Side-chain changes in a minibinder against a CoA-binding domain-containing protein

The starting design was a 65-residue minibinder that lay against its target, a CoA-binding domain-containing protein, mainly through its second helix, its second strand and the loops following each. All structures and effects were computed, by comparing predicted interfaces, and none was measured.

Target sequence: MDYSDASLKNILQQTKTIAVVGVSMNPVRPSYFVARYLNLKGFKVLPVNPMHTGETLFGEVVHETLSDIDLPVDMVDIFRRSEAVPQIVDEALAALPDLKTIWMQIGVSHEAAAQKAQTRGITVIQNRCPKIEHQRLFGELRMGGFSTGMISSRLT

Starting binder sequence: EPRYSTRREVARAAQAAFRRGLREGMSPAEIIMNSDYYYLDNGDYADIFYDYRTDRVFVNFYRRR

Modelled complex:
Amino acid sequence: MDYSDASLKNILQQTKTIAVVGVSMNPVRPSYFVARYLNLKGFKVLPVNPMHTGETLFGEVVHETLSDIDLPVDMVDIFRRSEAVPQIVDEALAALPDLKTIWMQIGVSHEAAAQKAQTRGITVIQNRCPKIEHQRLFGELRMGGFSTGMISSRLT
Amino acid sequence: EPRYSTRREVARAAQAAFRRGLREGMSPAEIIMNSDYYYLDNGDYADIFYDYRTDRVFVNFYRRR
């Protein structure tokens, strides 16, 4: 699946609140670090994890399900296995009237669920990481940061 | 979490961590997804990011807000 830089940039620029489904409380897990990145970049991150309901992450209570969220949600970011995606999409479409985007993490895809959401006017991104895209699209020219250009991925 | 005196120390640490992830069989994407910030003594911070369109990895530095 190919997504243009312009489309990814527009999605991230128009997003304020992200529900992260399957987020880990464990600070050695990818879902924790991706959620942490989004929070530090100014997104409102609403963690969703039935195993950690009622705990606090990044200043927000952990919700059991998407239907427990009382705030407008622009994006659902899914860190669950692909076979769990249809149920999550169904819940999101039913519970989140302001939803604009469903974003499936790297390694997560489900074409039938994606098409169902798209029929309802929801933008769907599959097999991508919003941290990686945000860093790539909004990197080096922001907030006093700069790139040193010191590494190629072919350095092994 | 360690704090670093210089940007060069951060860059060296970040590069070493990235190379270690590659040796352990992680993809660049997996390494970035699992990474966190590096902090300098003055409160500035940094991260690593990967540009898969150019196959390049960078260390980006930010000032404390």

On the binder's second helix, M33 nestled among target P30, V34, Q105, I106 and C129. Binder I32 and S35 hydrogen-bonded to target K131, and binder D36 formed a salt bridge with target R36. Further along, binder D47 and I48 hydrogen-bonded to target Q135, and binder Y52 rested against target I132, E133 and R136.

In step 1, S35→F produced weaker predicted binding. The serine, in the loop after the binder's second helix, had hydrogen-bonded to target K131 through both backbone and side chain. The variant could not be placed reliably on the target, plausibly because phenylalanine lacks the hydroxyl and needs much more room. The starting design remained the running best.

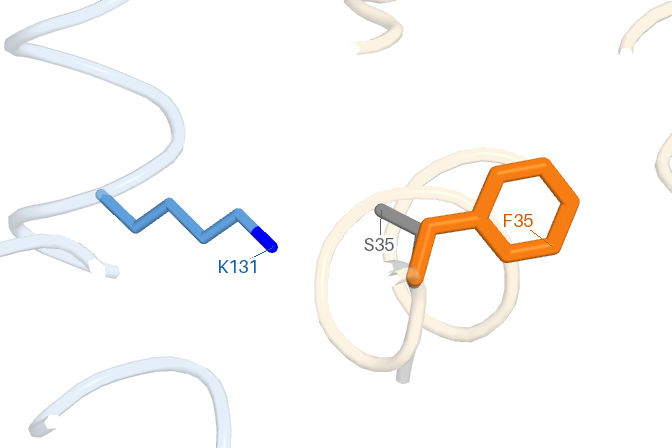
S35→F laid onto the earlier pose near target K131, with the old side chain gray, the new one orange and the target's residues blue. In every panel, a dashed line is a polar contact in that particular model; the text goes by what most predictions agree on, which may be fewer bonds.

With A29→Y included in step 2, the binder was predicted to underperform the running best. The alanine, on the second helix, had only grazed target I106 and I132, and the variant had no dependable bound arrangement. Light contact apparently did not mean there was space for an aromatic ring, and alanine was kept.

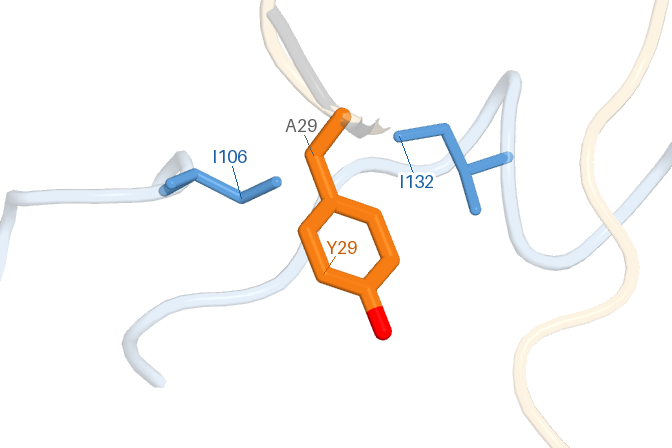
A29→Y laid onto the earlier pose, with target I106 and I132.

For the Y37→W variant in step 3, predicted affinity stayed about level. The binder's loop tyrosine had leaned on target L40, whereas tryptophan also reached Y37 and K41 of the same target helix, and binder F49 gained contact with target R142. The wider contact brought no clear advantage, so the change was set aside.

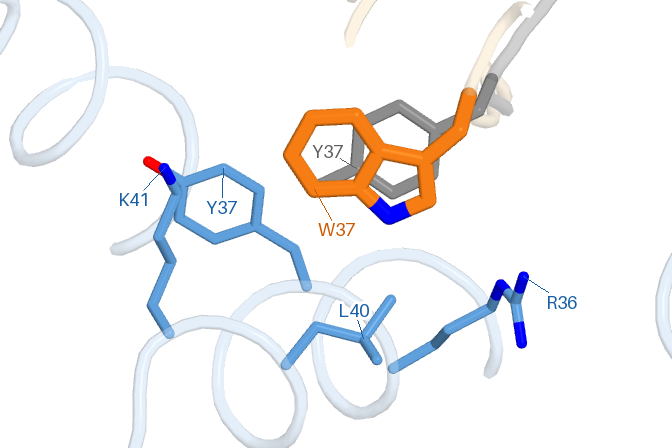
Binder Y37→W beside target R36, Y37, L40 and K41.

In step 4, D55→F was neutral for modelled binding. On the third strand, aspartate had scarcely reached target S152. Phenylalanine lay against target I151 and S152, and its backbone hydrogen-bonded to target T148. These added contacts did not explain the level result, and aspartate stayed.

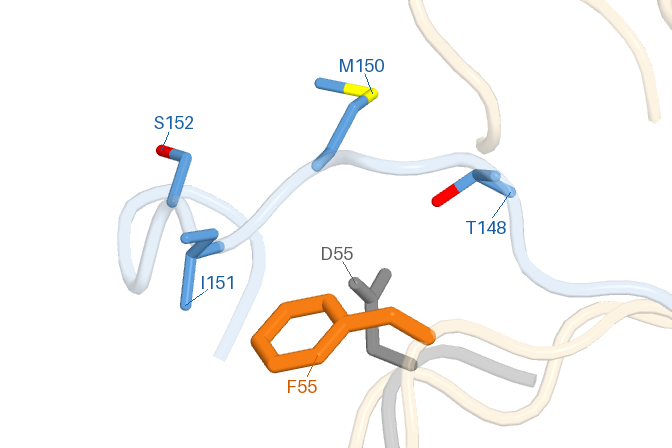
D55→F with target T148, M150, I151 and S152, the old binder laid onto the new pose.

For the N60→E variant in step 5, binding was expected to be weaker than the running best's. The third-strand asparagine had lightly touched target G139 and E140, and the variant gave no trustworthy complex. A longer, negatively charged side chain may have been repelled by target E140. The change was dropped.

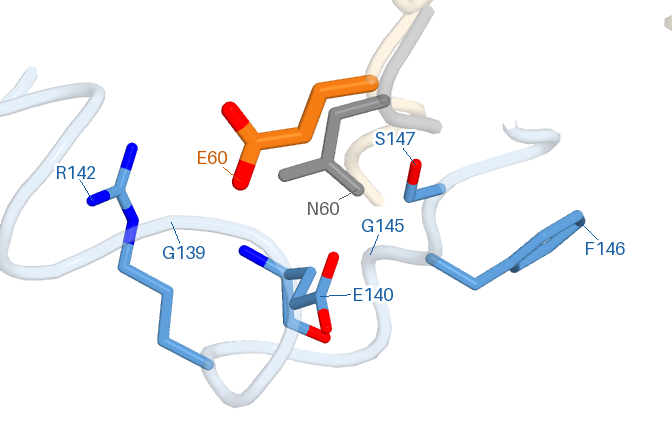
N60→E laid onto the earlier pose, with target residues including G139, E140 and R142.

In step 6, R56→A left predicted binding essentially unaltered. On the third strand, arginine had only brushed target G149, and alanine did the same to target F146. Binder R7, R19 and L22 gained contacts with target M143, F146 and T148, respectively. The arginine side chain seemed to contribute little at this stage, but it was retained.

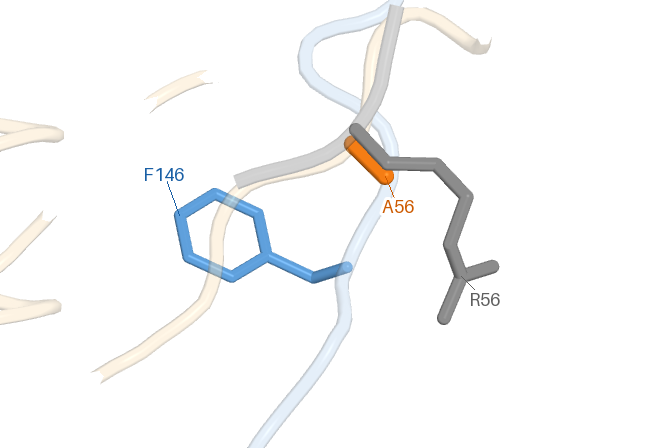
R56→A with target F146, the old binder laid onto the new pose.

With F61→E included in step 7, the binder was predicted to outbind the running best. Phenylalanine on the third strand had made only glancing contact with target G145. Glutamate settled against target L141, and binder F49 picked up target R142. The gain may have reflected a better fit along this stretch of the target, since no salt bridge appeared. This variant became the running best.

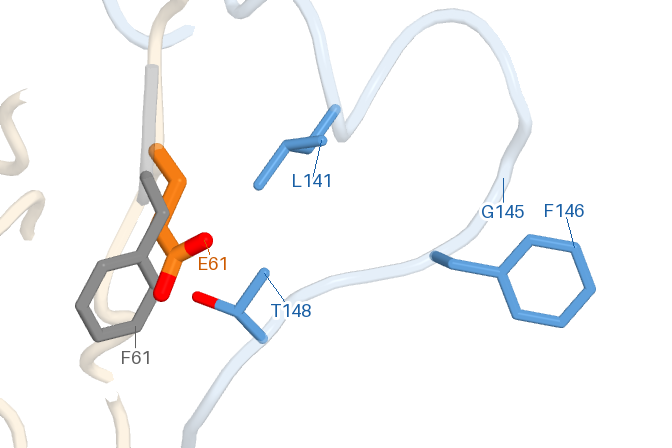
F61→E with target L141, G145, F146 and T148.

For the I32→L variant in step 8, computed affinity fell. Both isomers, on the second helix, touched target I132 and made the backbone hydrogen bond to target K131. Elsewhere, however, binder M33 lost target Q105, and binder Y52 lost both its packing and its hydrogen bond with target E133. Moving the side chain's branch point may have shifted how the binder sat, and isoleucine was kept.

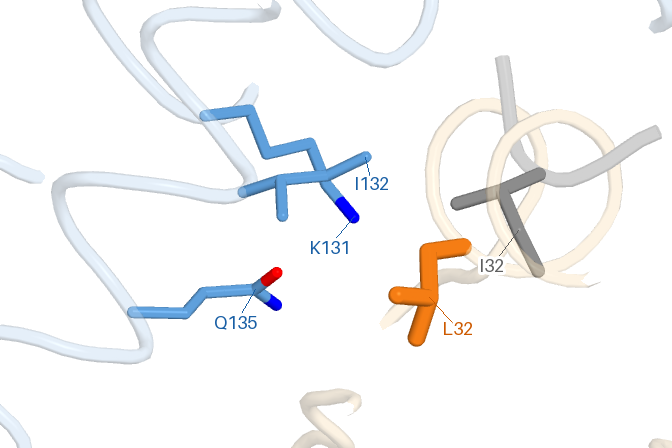
I32→L with target K131, I132 and Q135.

In step 9, S35→W was strongly detrimental to predicted binding. The loop serine's hydroxyl, a partner of target K131, was again removed, and again no reliable placement emerged. Together with the phenylalanine result, this suggested that the site suited a small polar residue, although the effects of added bulk and the lost hydrogen bond could not be separated. Serine stayed.

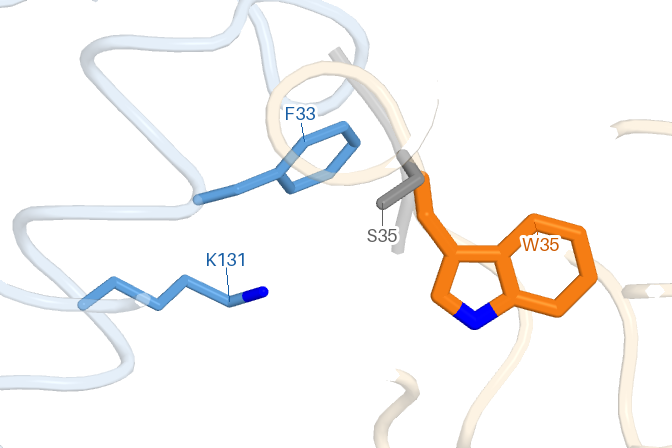
S35→W with target F33 and K131.

For the N34→R variant in step 10, binding was expected to be stronger than the running best's. At the end of the second helix, both residues rested on target P30, while binder M33 lost its contact with target Q105. Arginine's longer aliphatic stem may have covered the proline better, but the contacts offered no clear explanation. The change was carried forward.

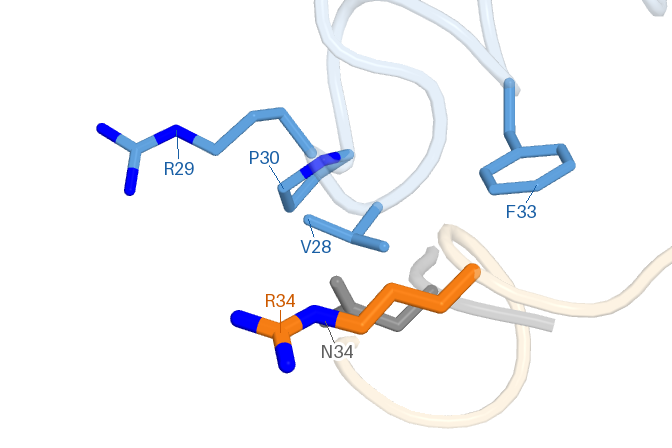
N34→R with target V28, R29, P30 and F33.

In step 11, M33→S produced far weaker predicted binding. In the running best, this second-helix methionine had fitted against target P30, V34 and C129, and the serine variant could not be positioned with confidence. A short polar side chain probably left that largely nonpolar patch unfilled. Methionine was retained.

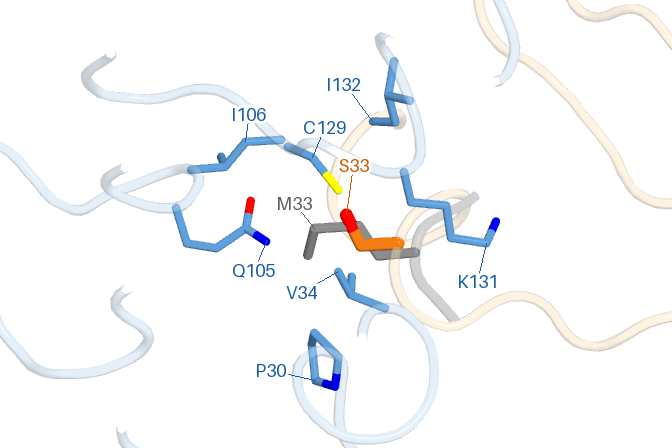
M33→S among target residues including P30, V34, Q105, I106 and C129.

With I48→R included in step 12, the binder was predicted to fall far short of the running best. The second-strand isoleucine had hydrogen-bonded to target Q135 through its backbone, and the variant's position on the target was uncertain. Arginine could in principle make the same bond, so the cost more likely came from fitting a long, charged side chain in place of a compact nonpolar one. The change was discarded.

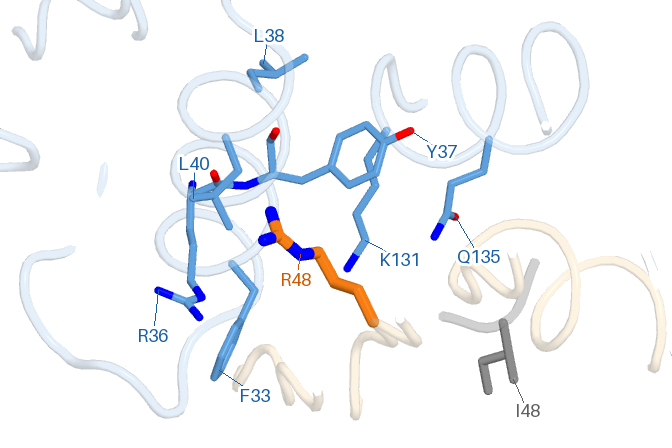
I48→R laid onto the earlier pose, with target residues including F33, Y37, K131 and Q135.

For the Y37→F variant in step 13, predicted affinity rose. The loop tyrosine had touched target L40, whereas phenylalanine lay across target Y37, L40 and K41, and binder R56 gained contact with target F146. Tryptophan had reached the same residues without benefit in an earlier background, so a compact, wholly nonpolar ring may have mattered more than reach. The change joined the running best.

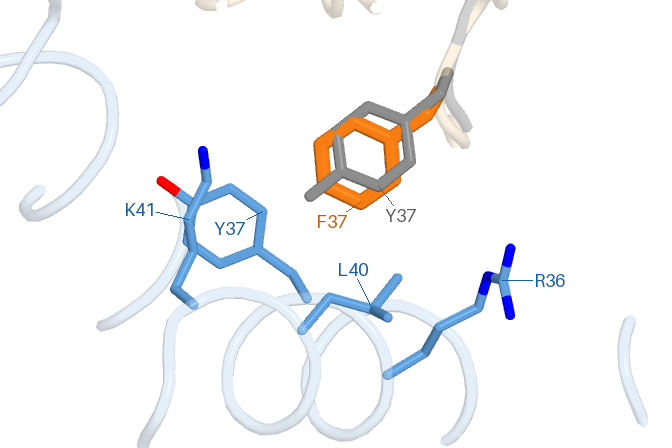
Binder Y37→F beside target R36, Y37, L40 and K41.

In step 14, F49→G was beneficial for modelled binding. The second-strand phenylalanine had covered target Q135, R136 and R142, while glycine hardly met Q135. Binder F58 took up contact with target Q135 and R136 and left target G145, and binder F18 lost target F146. Removing one ring apparently let another from the neighbouring strand settle onto the target helix. Glycine was carried forward.

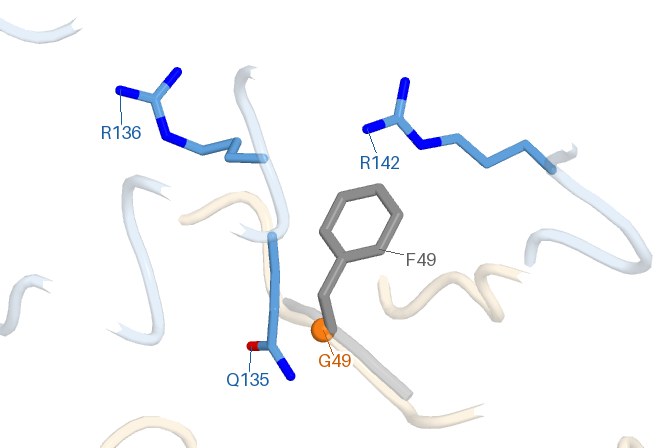
F49→G with target Q135, R136 and R142.

For the E61→F variant in step 15, binding was expected to be stronger than the running best's. Both third-strand residues touched target L141 and paired with its backbone, but phenylalanine also reached target M143. On the first helix, binder F18 and R19 gained target F146, with F18 leaving target T148, and binder L22 moved from target M150 to T148. The change was kept, reversing step 7. The preference here presumably depended on the intervening changes at binder positions 34, 37 and 49, though none could be singled out.

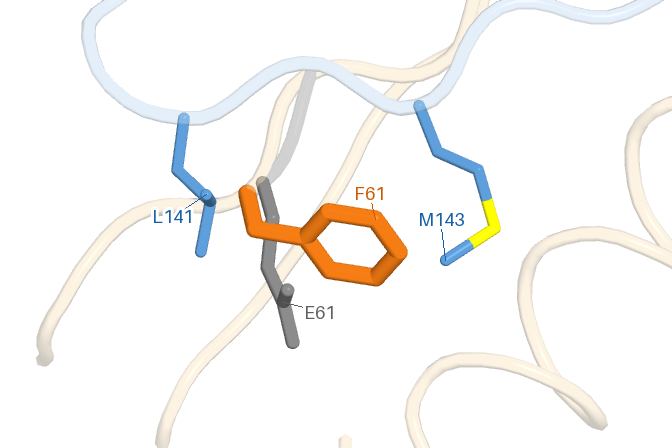
E61→F with target L141 and M143.

In step 16, R34→M left predicted binding about the same. Methionine preserved this second-helix position's contact with target P30 and added target V28 and R29. Meanwhile, binder I32 lost its packing against target K131, and binder Y45 lost a hydrogen bond to target K41. The tie suggested that side-chain length mattered more here than positive charge, and arginine stayed.

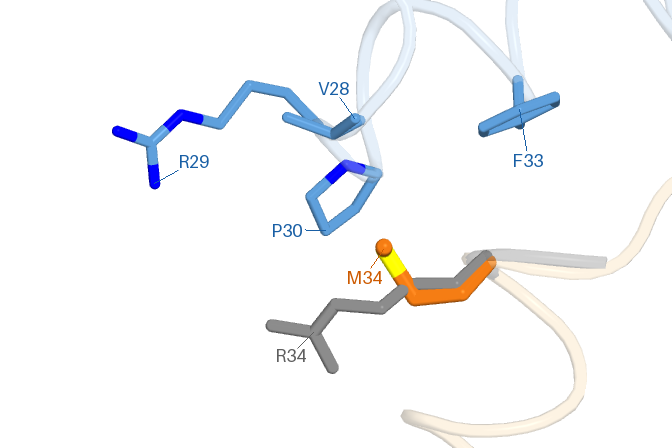
R34→M with target V28, R29, P30 and F33.

The best design overall was the variant from step 15: EPRYSTRREVARAAQAAFRRGLREGMSPAEIIMRSDFYYLDNGDYADIGYDYRTDRVFVNFYRRR

It differed from the start by N34→R + Y37→F + F49→G. Its interface was modelled with confidence, and its predicted binding was far stronger than the starting design's.

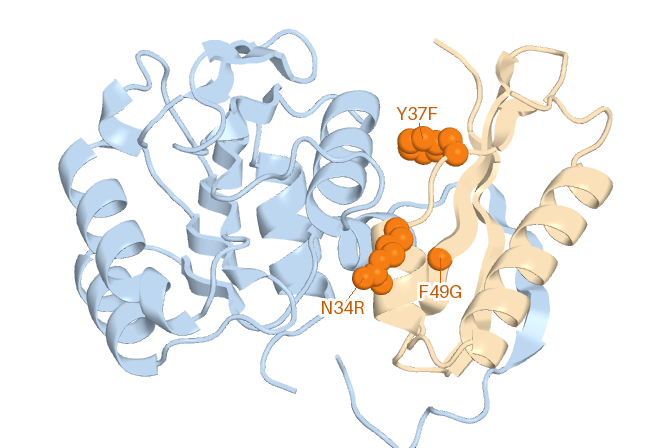
The whole final complex, with the target pale blue, the binder pale orange and the side chains that differ from the start as orange spheres.

Taken together, the predictions favored a binder with a long nonpolar side chain at position 33, facing target P30, V34 and C129, flanked by isoleucine at 32 and a small hydrogen-bonding serine at 35 for target K131. They also favored a long side chain at 34 over target P30, phenylalanine at 37 against target Y37, L40 and K41, and glycine at 49, which seemed to make room for binder F58. In that setting, phenylalanine at 61 suited target L141 and M143. Binder V57, V59 and F61 paired through their backbones with the target strand running from L141 to F146. Binder D36, Y52 and R53 kept polar links to target R36, E133 and D5, respectively, although these three positions were never varied.

The predictions disfavored aromatic bulk at binder positions 29 and 35, leucine at 32, a short polar residue at 33, arginine at 48 and glutamate at 60. They did not consistently reward extra contacts, and appeared to favor side chains whose size and shape let their neighbours sit well on the target.